Engineer: The target is the terminase small subunit from Eubacteriales.

Target sequence: MANKRLNVTRREFSDSYRRHYRLYKNTIGDSKTRRLILFYSVECGLKSLIMKNTGNDTYEKLEKYCKGHGKGELVGHNIKEMLKEVNPRNAFVLKNIELKGSGGSVEPKKFNEMWRYGVAVADAREEEKAEYTLAKIAEWLNTRL

Starting minibinder sequence: HLSRPTQHRQLAQDLRIALFQAEYLRRDAQESGPGHKSAQSDFRQADAAFRDALERLRNFLNPGLTDDEVLAIAAQ

Modelled complex:
């Protein structure tokens, strides 16, 4: 049985970005959950901006475009690659976060999993820095979408 | 093509954001110390982006403006 991905429109991505960012700003309590919401806001906003810049108004068109140009990372969770695509001036720093103990590190494309499951990090300040940067990306996206 | 007021607003926002990033990572690099290579590298990248944003707004407004004048305008 073939899995079928939802054919989300550019506007639906943009609306989702705004909805998630509003929720992030208004949520009190669990920092991991707030950061997960912020991650999805940024991801939706970046995908919407990529779709706007490339003239692909549905996700299926974007996937076909990305496959044809060797840009498969743009249709997953790799927000770092999405940022490079739309912000070539590299104004934002997203770096790997070290896990507690000998757990290794987590790349930005896996921050959604790290926060979804509450994986313990070595230095909580690294999560705070990532959140700060993601919030600034969301603010920047508002000027472009 | 963007209108001149729209371009001004975007350049000013880019500069304000880049300044926040650079100042935040400068503090992080200072707290981490000169031997913490990743923190120092992150700051250098953000600082370069800040300088680029500053020059872009300066050139849009008036290349003769000082850094402080450009920053003051961006804070409006």

Analyst: All structures and outcomes here are computed predictions, with no experimental confirmation.

Engineer: The first trial changes the binder's glutamine 13 to serine and glutamine 45 to glutamate. What happens?

Analyst: A large predicted loss. In the starting design, Gln13 on helix 1 rests against target Thr143, while Gln45 on helix 2 hydrogen-bonds to target Asn90 and touches Val93. The variant has no reliable placement on the target, and neither substitution can be blamed alone.

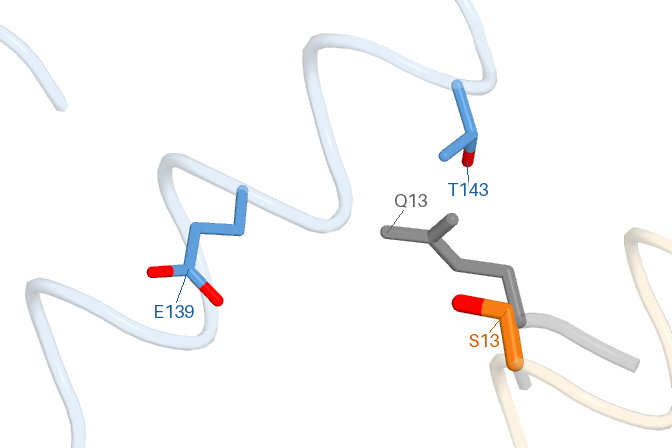
Binder glutamine 13 to serine, with the old side chain gray, the new one orange, and target Glu139 and Thr143 blue. In every panel, a dashed line is a polar contact in that particular model; the discussion ignores those that don't recur across predictions.

Engineer: What about glutamine 13 to methionine with aspartate 52 to leucine?

Analyst: That pair is computed to be strongly unfavorable. Methionine lacks glutamine's polar amide, and leucine cannot form the salt bridge from Asp52 on helix 2 to target Arg89. Either could matter, but the complex is too uncertain to show new contacts.

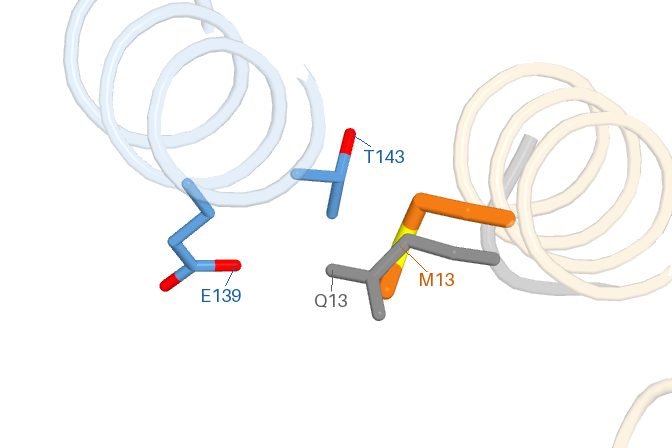
Binder glutamine 13 to methionine, beside target Glu139 and Thr143.

Engineer: And alanine 46 to phenylalanine?

Analyst: It underperforms badly in silico. Ala46 on helix 2 only grazes target Val93. A bulky ring may not fit there, though without a dependable pose that remains an inference.

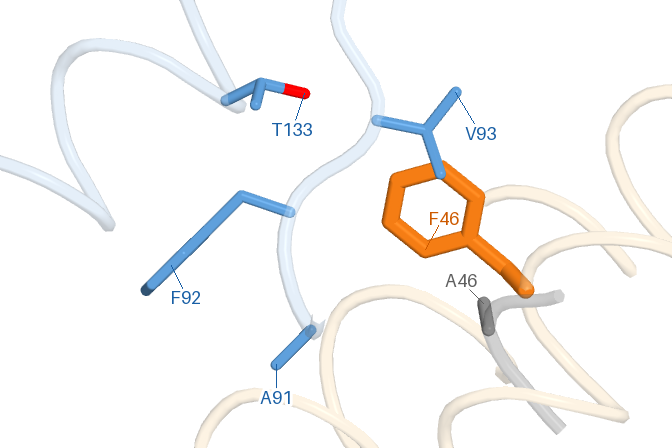
Binder alanine 46 to phenylalanine, with target Ala91, Phe92, Val93 and Thr133.

Engineer: How do aspartate 14 to leucine and glutamate 31 to glutamine fare?

Analyst: They bring a large predicted loss, with no trustworthy pose. Both sit on helix 1, where Asp14 hydrogen-bonds to target Trp140 and forms a salt bridge with Arg144. Leucine's side chain can do neither. Binder Glu31 only brushes target Arg125, so position 14 is the likelier cause, though this trial doesn't isolate it.

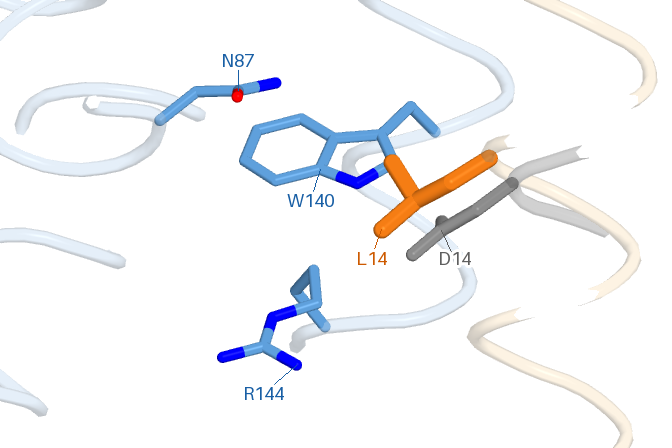
Binder aspartate 14 to leucine, near target Asn87, Trp140 and Arg144.

Engineer: What does phenylalanine 20 to aspartate do?

Analyst: It gives a large predicted gain and becomes the parent sequence, the design that later substitutions build on. Phe20 on helix 1 lies against target Lys136. Aspartate forms a salt bridge with that lysine and keeps the hydrogen bond from its own backbone to target Tyr132. A carboxylate probably suits this positive neighbor better than a nonpolar ring does. Elsewhere, binder Gln13 gains a hydrogen bond to target Arg144, binder Gln21 gains one to the backbone of target Ala91, and binder Ile17 meets target Glu139.

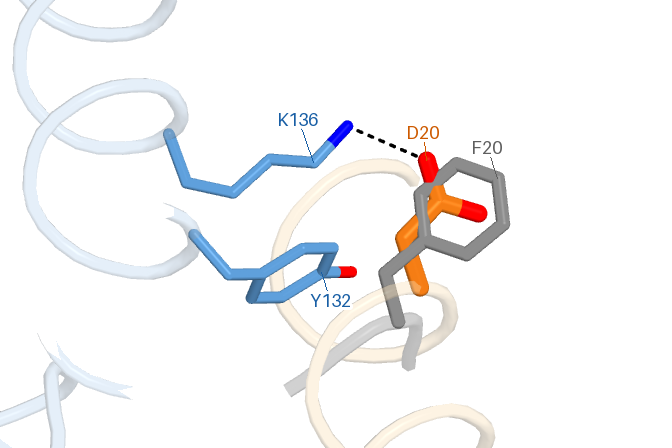
Binder phenylalanine 20 to aspartate, with target Tyr132 and Lys136.

Engineer: With Asp20 in place, what about aspartate 28 to glutamate?

Analyst: That is computed to be highly unfavorable. Asp28 on helix 1 forms salt bridges with target Arg125 and Lys129, whereas glutamate holds no lasting contact. Binder Gln21 also loses touch with target Tyr132. Since the charge is unchanged, the extra methylene probably puts the carboxylate out of position.

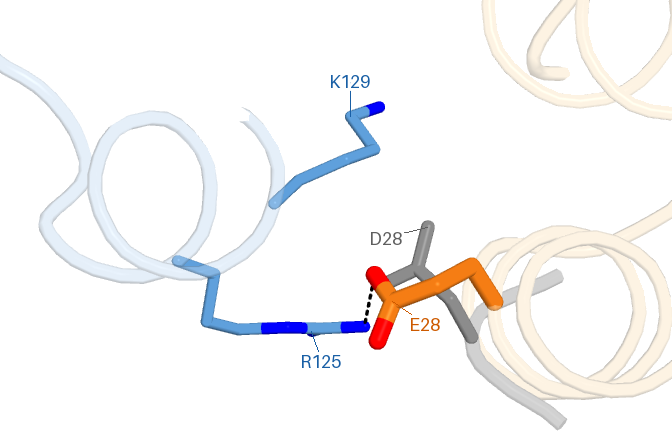
Binder aspartate 28 to glutamate, beside target Arg125 and Lys129.

Engineer: Next come tyrosine 24 to valine and alanine 49 to isoleucine.

Analyst: Together they greatly underperform the parent sequence in silico. Tyr24 on helix 1 lies against target Lys129 and Tyr132, and Ala49 on helix 2 against target Ala91. Valine may leave a gap and isoleucine may crowd its site, but the variant cannot be placed reliably enough to tell.

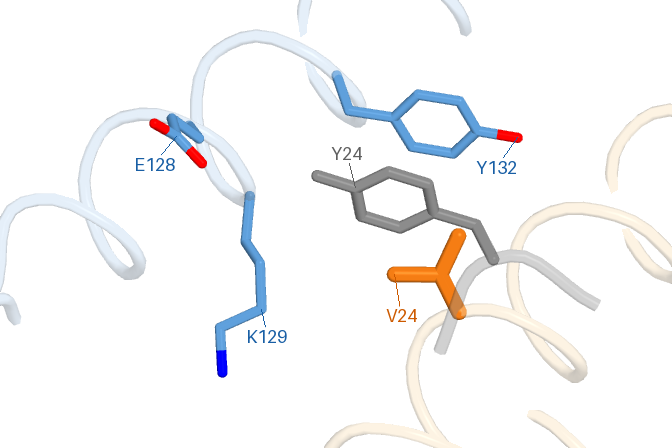
Binder tyrosine 24 to valine, with target Glu128, Lys129 and Tyr132.

Engineer: And arginine 9 to methionine with aspartate 42 to asparagine?

Analyst: The predicted loss is large. Arg9 on helix 1 has no regular partner, and methionine just skims target Thr143. On helix 2, asparagine keeps Asp42's contact with target Val93 but gives up salt bridges to Lys95 and Lys129, which plausibly outweighs any relief from repulsion by target Glu126. Binder Asp20 and Gln21 lose hydrogen bonds too.

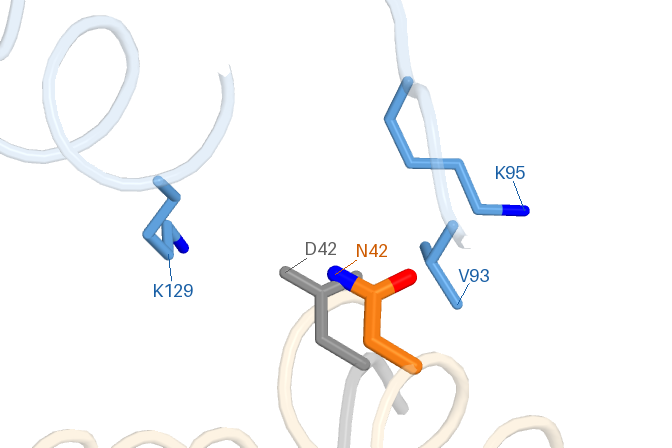
Binder aspartate 42 to asparagine, near target Val93, Lys95 and Lys129.

Engineer: What comes of alanine 46 to valine plus arginine 56 to tyrosine, both on helix 2?

Analyst: The combination is computed to be very unfavorable. Val46 lightly touches target Ala91 as well as Val93. Tyr56 stays against target Arg89 and removes a pairing of like charges, which looks harmless. These local contacts don't explain the result, though farther away binder Gln13 loses its hydrogen bonds to target Glu139, Thr143 and Arg144.

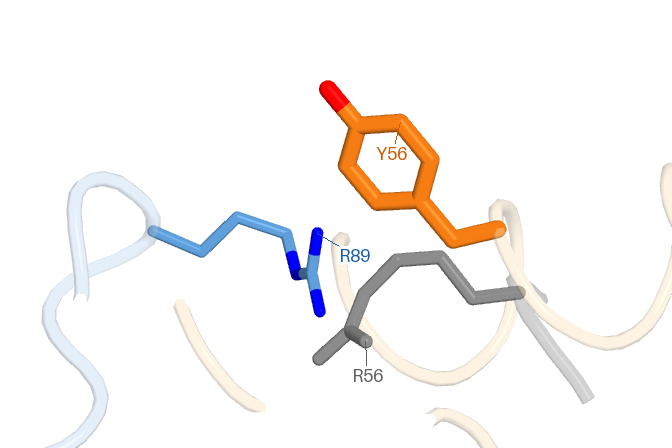
Binder arginine 56 to tyrosine, beside target Arg89.

Engineer: How about arginine 9 to tryptophan?

Analyst: It is essentially neutral in silico, so the parent sequence keeps Arg9. Tryptophan settles against target Thr143, a contact arginine lacks, and binder Asp20 and Gln21 gain some packing. However, binder Gln13 again loses its hydrogen bonds, and Asp20 comes near the like charge of target Glu139. These effects may cancel.

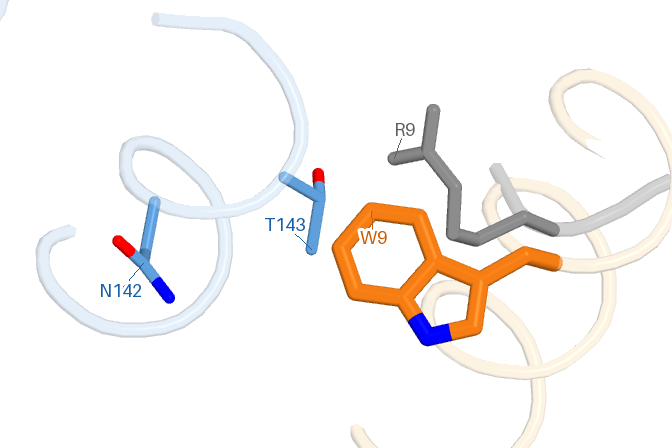
Binder arginine 9 to tryptophan, with target Asn142 and Thr143.

Engineer: What about aspartate 14 to threonine with alanine 39 to serine?

Analyst: A steep predicted loss. On helix 2, Ser39 turns a faint contact with target Lys129 into a hydrogen bond, and binder Ser38 gains one to target Lys95. Thr14, however, loses hold of target Trp140 and Arg144, and binder Ile17 and Asp20 shed contacts. The new hydrogen bonds apparently cannot make up for that.

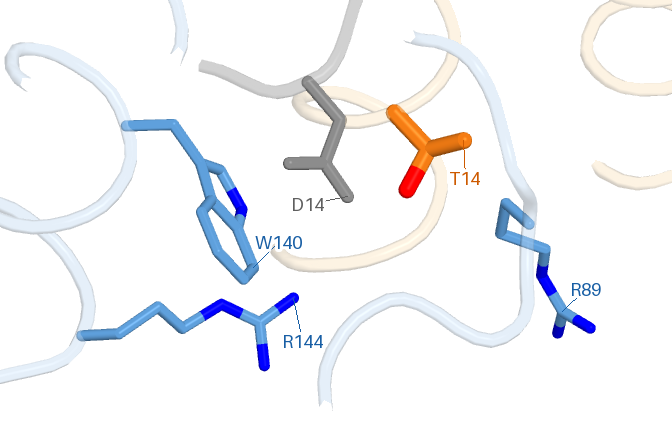
Binder aspartate 14 to threonine, near target Arg89, Trp140 and Arg144.

Engineer: And isoleucine 17 to tryptophan with glutamine 45 to tryptophan?

Analyst: This variant underperforms by a wide margin in silico. Trp17 touches the same target residues as isoleucine: Phe92, Lys136, Glu139 and Trp140. Trp45 loses glutamine's contact with target Val93. Binder Gln13 and Asp20 lose hydrogen bonds while Gln21 gains one to target Thr133, suggesting that bulk at either site shifts the fit.

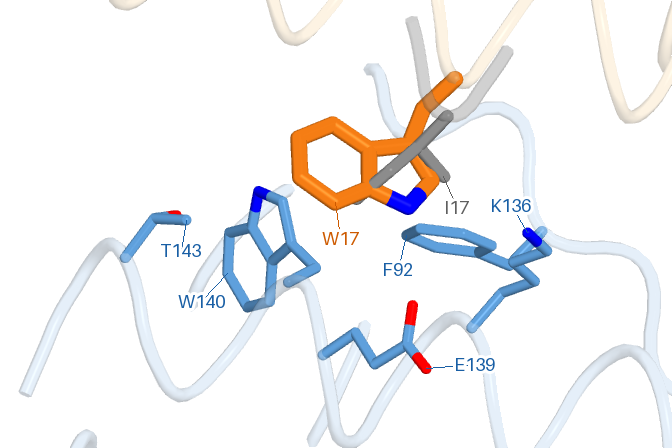
Binder isoleucine 17 to tryptophan, among target Phe92, Lys136, Glu139 and Trp140.

Engineer: What happens with tyrosine 24 to phenylalanine?

Analyst: It is computed to be strongly unfavorable. The ring still meets target Lys129 and Tyr132, so its own contacts don't explain why. Binder Gln21 loses hydrogen bonds to target Ala91, Val93 and Tyr132, hinting that the missing hydroxyl supports that arrangement indirectly.

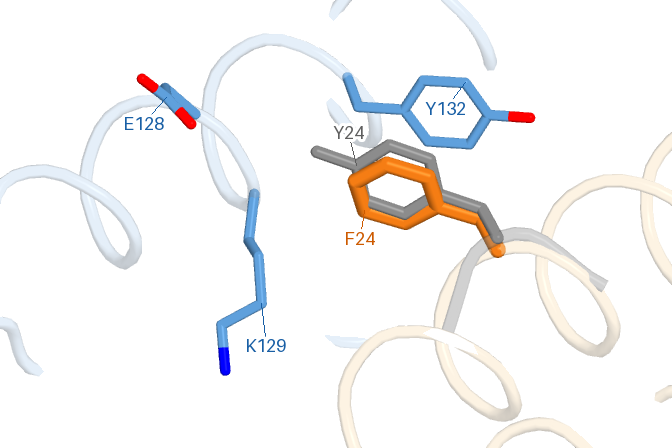
Binder tyrosine 24 to phenylalanine, beside target Glu128, Lys129 and Tyr132.

Engineer: And aspartate 14 to serine?

Analyst: A large predicted loss, this time attributable to position 14 alone. Serine only grazes target Arg144, without the salt bridge or the hydrogen bond to Trp140, and binder Gln13 and Ile17 lose contacts as well. Leucine, threonine and serine all lack the carboxylate, which is probably what this site needs.

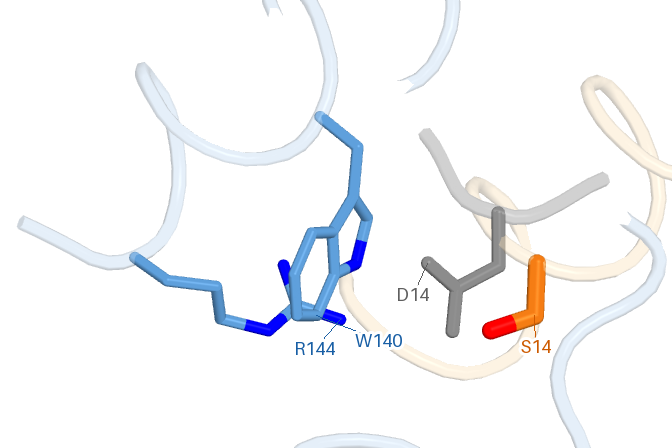
Binder aspartate 14 to serine, with target Trp140 and Arg144.

Engineer: How do leucine 25 to phenylalanine and serine 32 to arginine fare, both on helix 1?

Analyst: They outperform the parent sequence in silico, and both are carried forward. Phe25 keeps leucine's contacts with target Val93 and Lys129, and its broader ring also reaches Tyr132. Arg32 trades serine's hydrogen bond to target Arg125 for salt bridges with Asp123 and Glu126, while lying against Arg125 despite their like charges. Binder Ser38 adds a hydrogen bond to target Lys95. Either substitution, or both, could account for the gain.

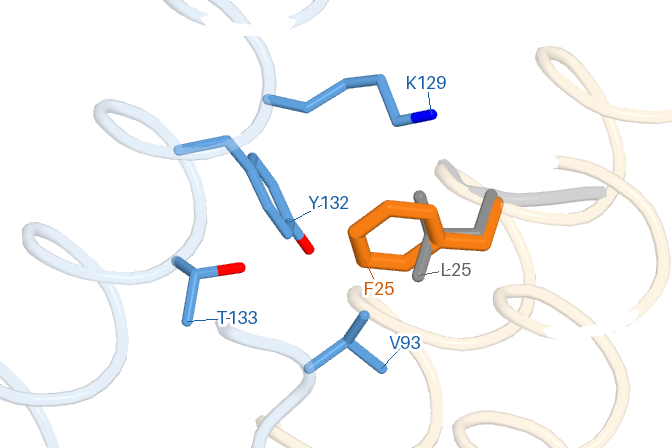
Binder leucine 25 to phenylalanine, among target Val93, Lys129, Tyr132 and Thr133.

Engineer: From there, what about arginine 32 to glutamine with lysine 37 to arginine?

Analyst: The prediction is about level, so the parent sequence stands. Gln32 gives up the salt bridges but stays against target Arg125 and hydrogen-bonds to it without charge repulsion, perhaps an even trade. Position 37 on helix 2 makes no persistent contact with either side chain.

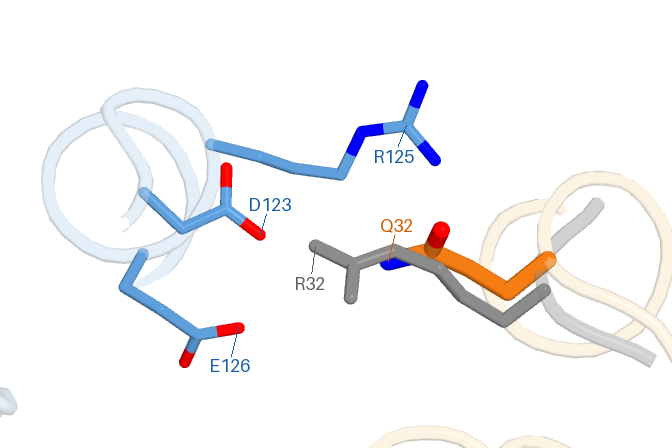
Binder arginine 32 to glutamine, near target Asp123, Arg125 and Glu126.

Engineer: Which design is best overall?

Analyst: The one combining phenylalanine 20 to aspartate, leucine 25 to phenylalanine and serine 32 to arginine. It shows a large predicted gain over the start, with a confidently modelled interface.

Its sequence: HLSRPTQHRQLAQDLRIALDQAEYFRRDAQERGPGHKSAQSDFRQADAAFRDALERLRNFLNPGLTDDEVLAIAAQ

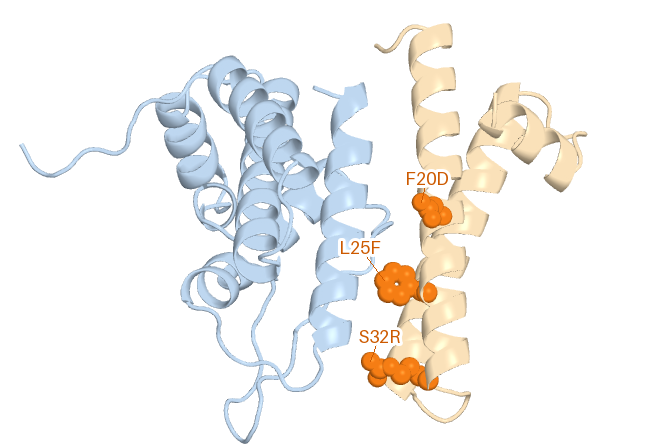
The final complex, with the target pale blue, the binder pale orange, and side chains that differ from the start as orange spheres.

Engineer: What does this target want from a binder?

Analyst: The predictions favor short acidic side chains facing the target's basic residues. Binder Asp14 pairs with target Arg144, Asp20 with Lys136, and Asp28 with Arg125 and Lys129, each supported by a single substitution. On helix 2, Asp42 pairs with target Lys95 and Lys129, and Asp52 with target Arg89, though their evidence comes from paired substitutions.

Among those charges, the favored binder packs with a medium-sized hydrophobic residue at 17, tyrosine at 24 and phenylalanine at 25, while the amides of Gln13 and Gln21 hydrogen-bond to the target, including its backbone. Position 32 appears to accept arginine or glutamine, and positions 9 and 37 show some tolerance.

The predictions argue against removing the interface carboxylates, lengthening Asp28, dropping the Tyr24 hydroxyl or putting a ring at 46. Added bulk at 17, 45 and 49 is also suspect, though less certainly. Even a conservative substitution can bring a large predicted loss here, often along with lost contacts at other positions.